Client: The target is the ribosomal processing cysteine protease Prp from an Acholeplasmataceae bacterium: MIRVTVKTYNQFIEEITVSGHANYAEAGYDIVCSAVSTAMYLSLGLIEKVCSKYDFQSNEDEAVMQLKIFETNDLTEMVLDNLVNSLEGISADYADYLQVKIVNRR

The starting nanobody, numbered sequentially along its chain, is: QVQLVESGGGLVQPGGSLRLSCAASGFTLSYFNMGWFRQDPGKEREFVAALIAIGGSTAYADSVKGRFTISRDNAKNTLYLQMNNPKPEDTAVYYCARILYLNGNGDSSYVLYWGQGTQVTVSS

Predicted starting complex, target first:
């Protein structure tokens, strides 16, 4: 199962962590893993253009991707909202393989 | 800071009309999915209407379709709910919301920012 944790602080998204494997199908055929990875990297490409201070780390061996936002703005929040909305859409169709959890640190 | 401030609530007669306003500050309202929810005492908040940022489509709860209209004014950074032909069952506290996620029918949603609420009372 892929687990997505969305951390919010003062009502804005500060971190998105994606961990684990969907185990929907074998490597190379897992459309759930592919959809999640594509959503993350597409969003990262936009974050690189609109966000002034962020960090992104990935580790294939540990199956973890983590995006941290240190300075936000309207465009950054728009990209992150769209990412979460897309991940929830995948989760709705593949509930046994992907879960999204929103955690408010405030 | 993100703030949502509702206004325009009050007493209305059945068959009349009322327009709720939600002034947004700290963000550009048109970039985000926005909506109206309502709550009776002792009940959970229920979805009323949403305006989707991408594409500008709208969604409505079945109970308000054809009677309520969601809209926005980007120049004023303000969201509206036009309530036509209100019924006694529409009596509730109405909340403006910035929605993180919403399915197509509004049955499942995640709201990051709630307004303070405004009371609407429909009397006979």
């Amino acid at each position: 199962m892929i687990r997505v944790t969305v951390k919010t602080y003062n009502q804005f998204i500060e971190e998105i962590t994606v961990s684990g494997h969907a185990n929907y199908a074998e490597a190379g055929y897992d459309i759930v893993c592919s959809a999640v990875s594509t959503a993350m990297y597409l969003s990262l490409g936009l974050i690189e253009k609109v966000c002034s201070k962020y960090d992104f780390q990935s580790n294939e061996d540990e199956a973890v991707m983590q995006l941290k936002i240190f300075e936000t703005n309207d465009l950054t929040e728009m990209v992150l909202d769209n990412l979460v909305n897309s991940l929830e859409g995948i989760s709705a169709d593949y509930a046994d393989y992907l879960q999204v959890k929103i955690v408010n640190r405030r | 800071q993100v703030q949502l401030v509702e206004s325009g609530g009050g007493l209305v007669q059945p068959g009349g009309s009322l327009r709720l306003s939600c002034a947004a500050s700290g963000f550009t309202l048109s970039y985000f999915n926005m909506g109206w929810f309502r709550q009776d005492p002792g009940k959970e908040r229920e979805f009323v209407a949403a305006l989707i940022a991408i594409g500008g489509s709208t969604a409505y709860a079945d109970s308000v379709k054809g009677r309520f209209t969601i809209s926005r004014d980007n120049a004023k950074n303000t969201l509206y709910l036009q309530m036509n032909n209100p019924k006694p069952e529409d009596t509730a506290v109405y909340y403006c919301a910035r929605i993180l996620y919403l399915n197509g029918n509004g049955d499942s949603s995640y709201v990051l920012y709630w307004g303070q609420g405004t009371q609407v009372t429909v009397s006979s």

Consultant: All structures here, and all verdicts on whether binding rises, falls or holds, are computed rather than measured.

Client: The binder's Phe32, in CDR1, rests against the target's Glu77, Met78 and Asp81. Does Phe32 to Glu improve complementarity?

Consultant: No, predicted binding worsens sharply, and no reliable binding pose emerges. The substitution probably costs ring packing while putting a negative charge beside two target acids.

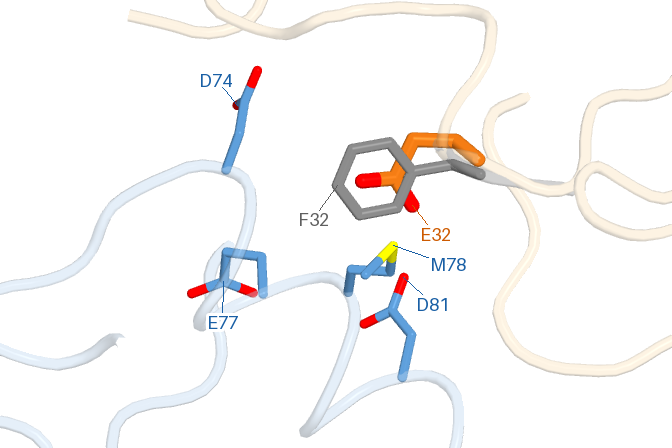
Phe32 to Glu is overlaid on the earlier pose, with the old side chain gray, the new one orange, and target Asp74, Glu77, Met78 and Asp81 blue. The close-ups each come from a single predicted structure, whose polar contacts are dashed; the discussion ignores those that don't recur across predictions.

Client: In CDR3, Arg98 forms salt bridges with target Glu77 and Asp81. Is Arg98 to Tyr neutral for binding?

Consultant: No, it's predicted to be highly detrimental, leaving the binder's placement uncertain. Presumably uncharged tyrosine cannot replace arginine's attraction to those acids.

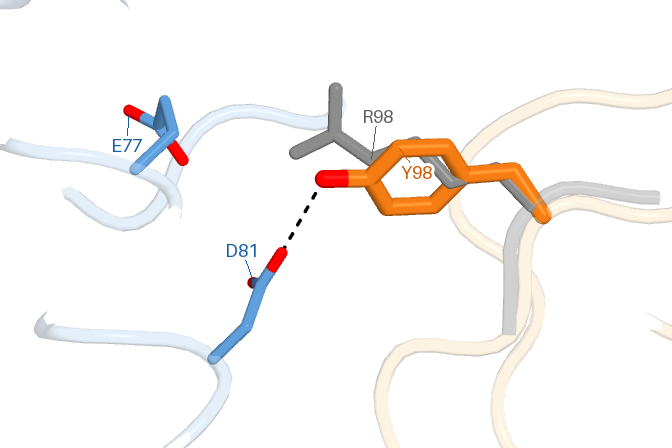
Arg98 to Tyr is shown with target Glu77 and Asp81.

Client: Tyr113, also in CDR3, touches Gln11 in a target loop. Would Tyr113 to Trp be worth keeping?

Consultant: Yes, modelled binding improves, and this becomes the baseline. Tryptophan reaches target Phe12 as well as Gln11. Binder Leu112 gains a backbone hydrogen bond to Gln11, though binder Tyr101 leaves target Asn85. The larger ring likely covers this patch better.

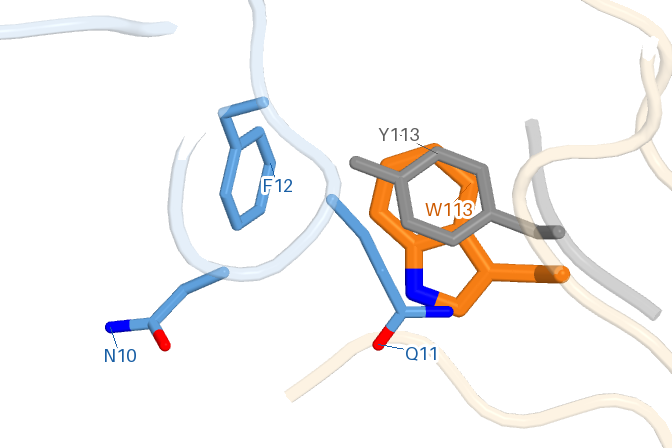
Tyr113 to Trp is shown with target Asn10, Gln11 and Phe12.

Client: Tyr31 in CDR1 lies against Asp74, Leu75 and Met78 on a target helix. Tighter or looser binding after Tyr31 to Arg?

Consultant: Much looser, by prediction, with no dependable pose. Despite the nearby acid, a flexible, charged side chain probably suits the greasy leucine and methionine less than a ring does.

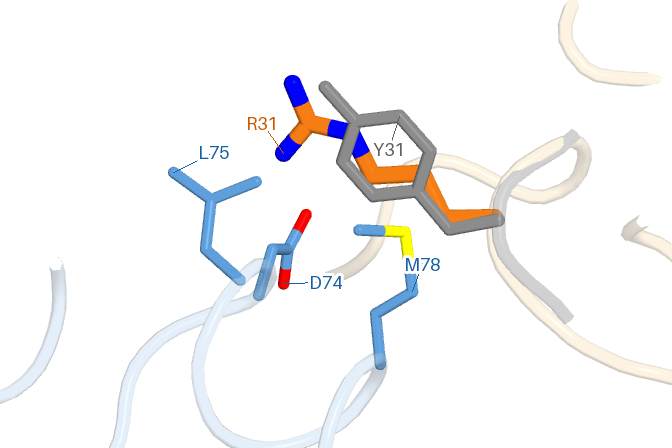
Tyr31 to Arg is shown with target Asp74, Leu75 and Met78.

Client: In CDR1, Phe27 grazes target Asp74, and Asn33 grazes target Asn85. Do Phe27 to His and Asn33 to Gln together improve complementarity?

Consultant: Yes, predicted binding improves, and both join the baseline. His27 sits against target Phe12 and Asp74, hydrogen bonding to the latter, while Gln33 only brushes target Asp81 and Asn85. Binder Val2 gains contact with Phe12 and a backbone hydrogen bond to target Gln11, and binder Arg98 regains its salt bridge to Asp81. In exchange, the binder loses hydrogen bonds from Thr28 to Asp74 and Leu112 to Gln11, plus Phe32's contact with Asp81. Histidine's polar ring plausibly helps, but neither substitution is tested alone.

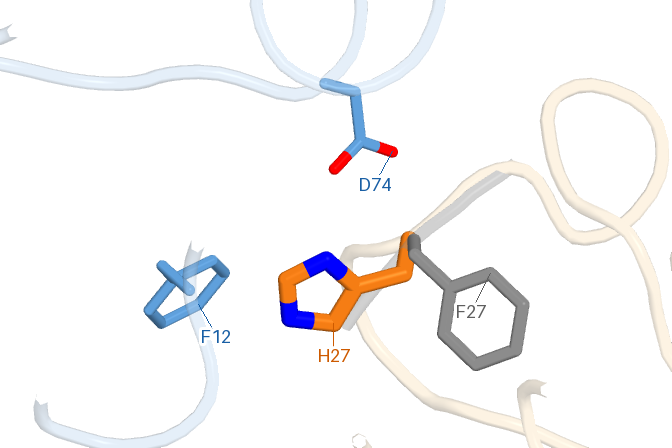
Phe27 to His is shown with target Phe12 and Asp74.

Client: Leu102 in CDR3 makes no consistent contact with the target. Is Leu102 to Ala neutral?

Consultant: No, it's computed to be detrimental. Alanine makes no lasting contact either, but binder Leu100 loses target Val84 and binder Tyr110 loses a hydrogen bond to target Thr8, although binder Tyr101 recovers target Asn85. Leucine may support the loop's shape.

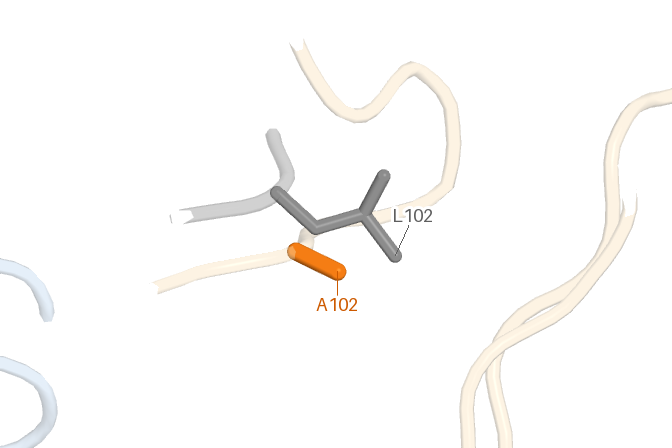
Leu102 to Ala is shown, with no target residue near enough to draw.

Client: Like Leu102, Ser108 in CDR3 has no regular target partner. Would Leu102 to Ala plus Ser108 to Asn be worth keeping?

Consultant: No, predicted binding declines. Asn108 just skims target Glu88, and Ala102 remains unengaged. Binder Ile54 and Arg98 gain packing against target Asn82 and Glu77 respectively, but binder Leu100 again loses target Val84. Given the previous trial, the alanine could account for the decline.

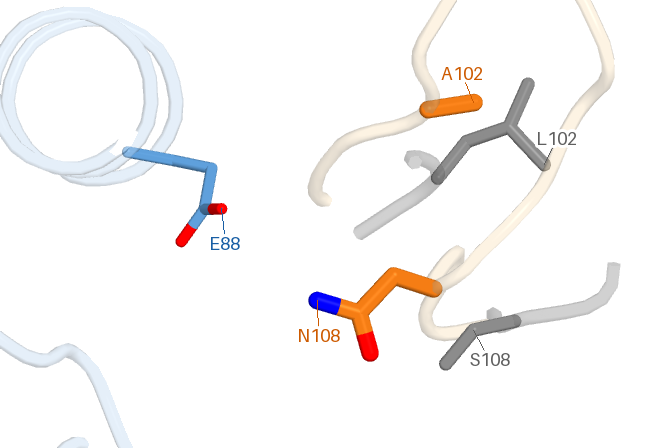
Leu102 to Ala and Ser108 to Asn are shown with target Glu88.

Client: Binder Tyr31 covers target Asp74, Leu75 and Met78, while Leu100 in CDR3 nestles among target Ile13, Asp81, Val84 and Ile102. Tighter or looser after Tyr31 to Gln with Leu100 to Ile?

Consultant: Far looser in the model. Gln31 keeps only Met78, and Ile100 only Ile13 and Ile102. Losing the ring and moving the side-chain branch may both weaken the hold on the helix, but their shares can't be separated.

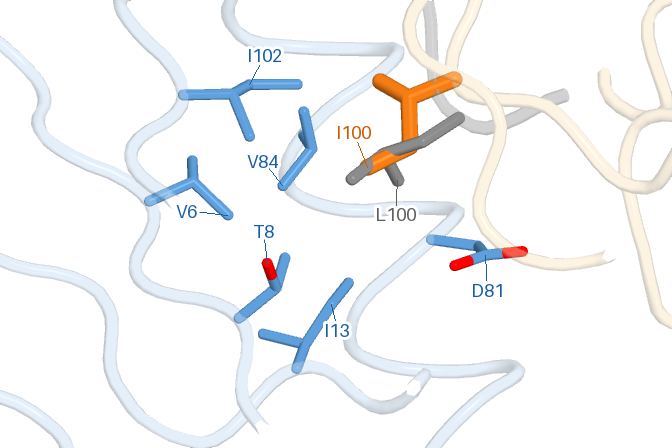
Leu100 to Ile is shown with target Val6, Thr8, Ile13, Asp81, Val84 and Ile102.

Client: Tyr101 in CDR3 leans on target Glu88. Does Tyr101 to Arg improve complementarity?

Consultant: No, predicted binding is about the same, so the baseline keeps tyrosine. Arginine contacts target Glu88 and Ile102, forms a salt bridge with Glu88, and hydrogen bonds to target Val100's backbone. The binder also gains contacts with target Asp81 and Asn82. These additions don't explain the flat result, though the cost of stripping water from charges may offset them.

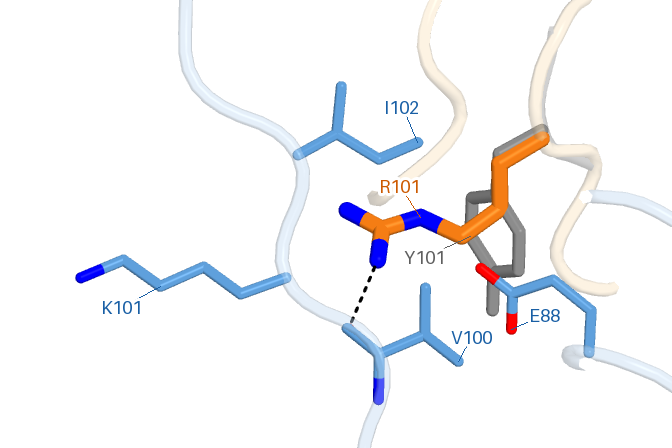
Tyr101 to Arg is shown with target Glu88, Val100, Lys101 and Ile102.

Client: Binder Trp113 now lies against target Gln11 and hydrogen bonds to its backbone. Is Trp113 to Gln neutral?

Consultant: No, it's predicted to be detrimental. Glutamine still touches and hydrogen bonds to Gln11, but binder Val2 loses its bond there, and both Val2 and binder His27 lose target Phe12. The bulky ring may organize this cluster.

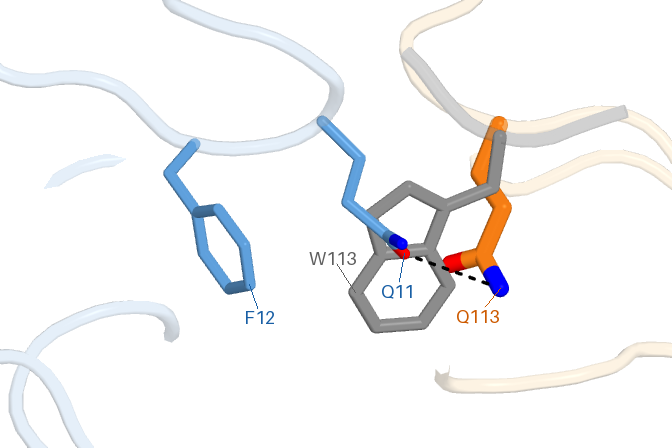
Trp113 to Gln is shown with target Gln11 and Phe12.

Client: Where binder Tyr31 meets target Asp74, Leu75 and Met78, would Tyr31 to Phe be worth keeping?

Consultant: Not especially; computed binding barely changes, and tyrosine stays. Phenylalanine keeps the same partners, suggesting that the ring matters and the hydroxyl is dispensable.

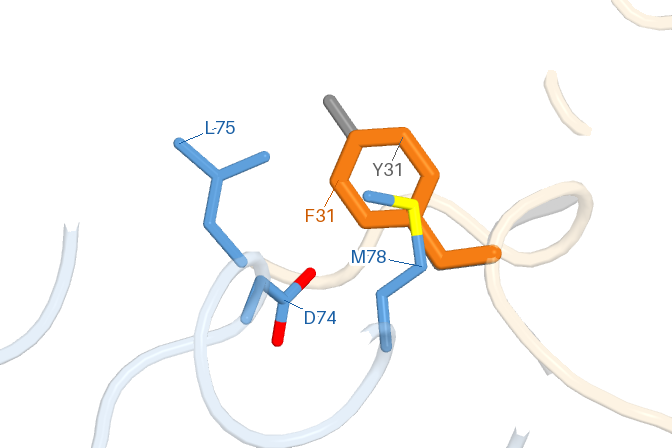
Tyr31 to Phe is shown with target Asp74, Leu75 and Met78.

Client: At that same patch, tighter or looser after Tyr31 to Val?

Consultant: Looser, by prediction. Valine reaches only target Met78, though binder Arg98 adds packing against target Glu77. Being hydrophobic seems insufficient without a ring's reach.

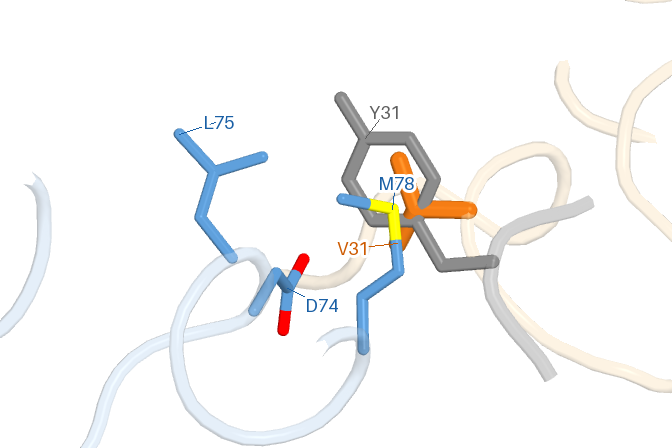
Tyr31 to Val is shown with target Asp74, Leu75 and Met78.

Client: Does Tyr31 to Asp improve complementarity with those same target residues?

Consultant: No, modelled binding worsens greatly, and no convincing complex emerges. Aspartate probably sacrifices the ring's packing while repelling target Asp74.

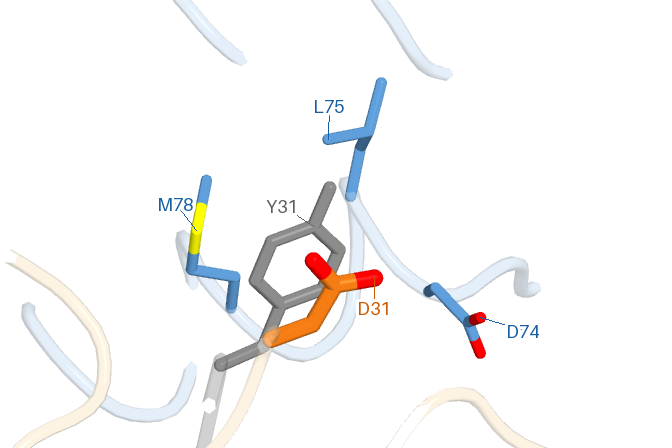
Tyr31 to Asp is shown with target Asp74, Leu75 and Met78.

Client: Binder Arg98 pairs with target Glu77 and Asp81, and binder Leu100 contacts target Ile13, Asp81, Val84 and Ile102. Is Arg98 to Ser with Leu100 to Glu neutral?

Consultant: No, it's predicted to be severely detrimental, without a trustworthy pose. Removing the positive charge and pushing an acid into a mostly nonpolar site could each contribute.

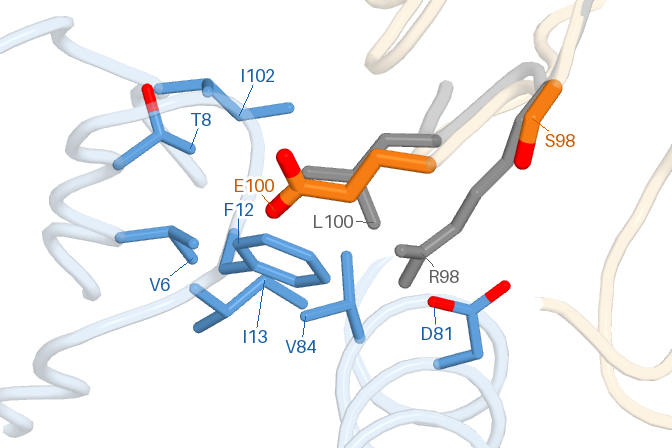
Arg98 to Ser and Leu100 to Glu are overlaid on the baseline pose, near target residues including Ile13, Asp81, Val84 and Ile102.

Client: Binder Trp113 holds target Gln11 through packing and a hydrogen bond. Would Trp113 to Arg be worth keeping?

Consultant: No, expected binding declines steeply. Arginine touches Gln11 without that bond. Binder Thr28 regains a hydrogen bond to target Asp74, but binder Val2 and His27 lose the same contacts as with glutamine. Length apparently cannot stand in for a broad ring.

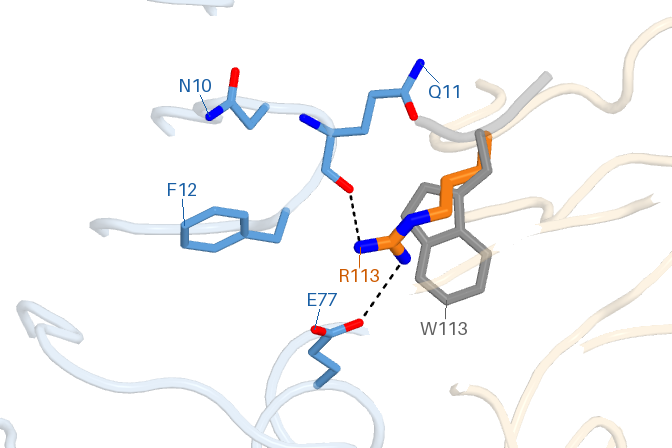
Trp113 to Arg is shown with target Asn10, Gln11, Phe12 and Glu77.

Client: Take binder Arg98 at the target's acid pair again, and binder Leu100 in its mostly nonpolar site. Tighter or looser after Arg98 to Leu with Leu100 to Val?

Consultant: Much looser in the prediction, which cannot place the binder reliably. Leucine cannot form salt bridges and valine may underfill the site, but this trial isolates neither effect.

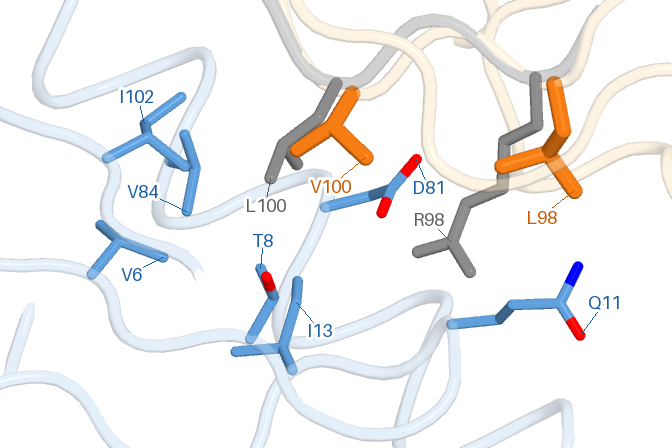
Arg98 to Leu and Leu100 to Val are overlaid on the baseline pose, near target residues including Ile13, Asp81, Val84 and Ile102.

Client: Which design comes out best overall?

Consultant: The one carrying Phe27 to His, Asn33 to Gln and Tyr113 to Trp. It is predicted to bind far better than the start, with moderate confidence in its interface. Its sequence is: QVQLVESGGGLVQPGGSLRLSCAASGHTLSYFQMGWFRQDPGKEREFVAALIAIGGSTAYADSVKGRFTISRDNAKNTLYLQMNNPKPEDTAVYYCARILYLNGNGDSSYVLWWGQGTQVTVSS

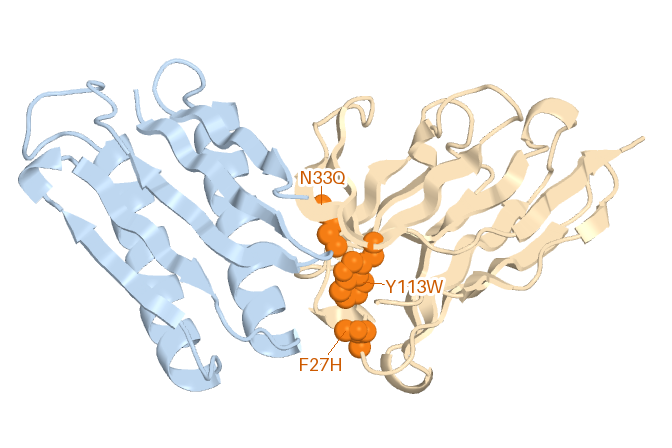
The final complex shows the target in pale blue, the binder in pale orange and the substituted side chains as orange spheres.

Client: What does this target want from a binder?

Consultant: Along the target's helix, the predictions favor an aromatic ring at binder position 31, either Tyr or Phe, with Phe32 beside it. They also favor binder Arg98 facing target Glu77 and Asp81, and binder Leu100 among the nonpolar residues of helix and strands. Near target Gln11 and Phe12, they prefer the binder's broad Trp113 and its hydrogen-bonding His27, the latter supported only together with Gln33.

They argue against acids at binder positions 31 and 32, losing the ring at 31 or 113, and removing the charge at 98. Binder Leu102 seems worth preserving even without steady target contact, whereas an added salt bridge at position 101 brings no clear predicted gain.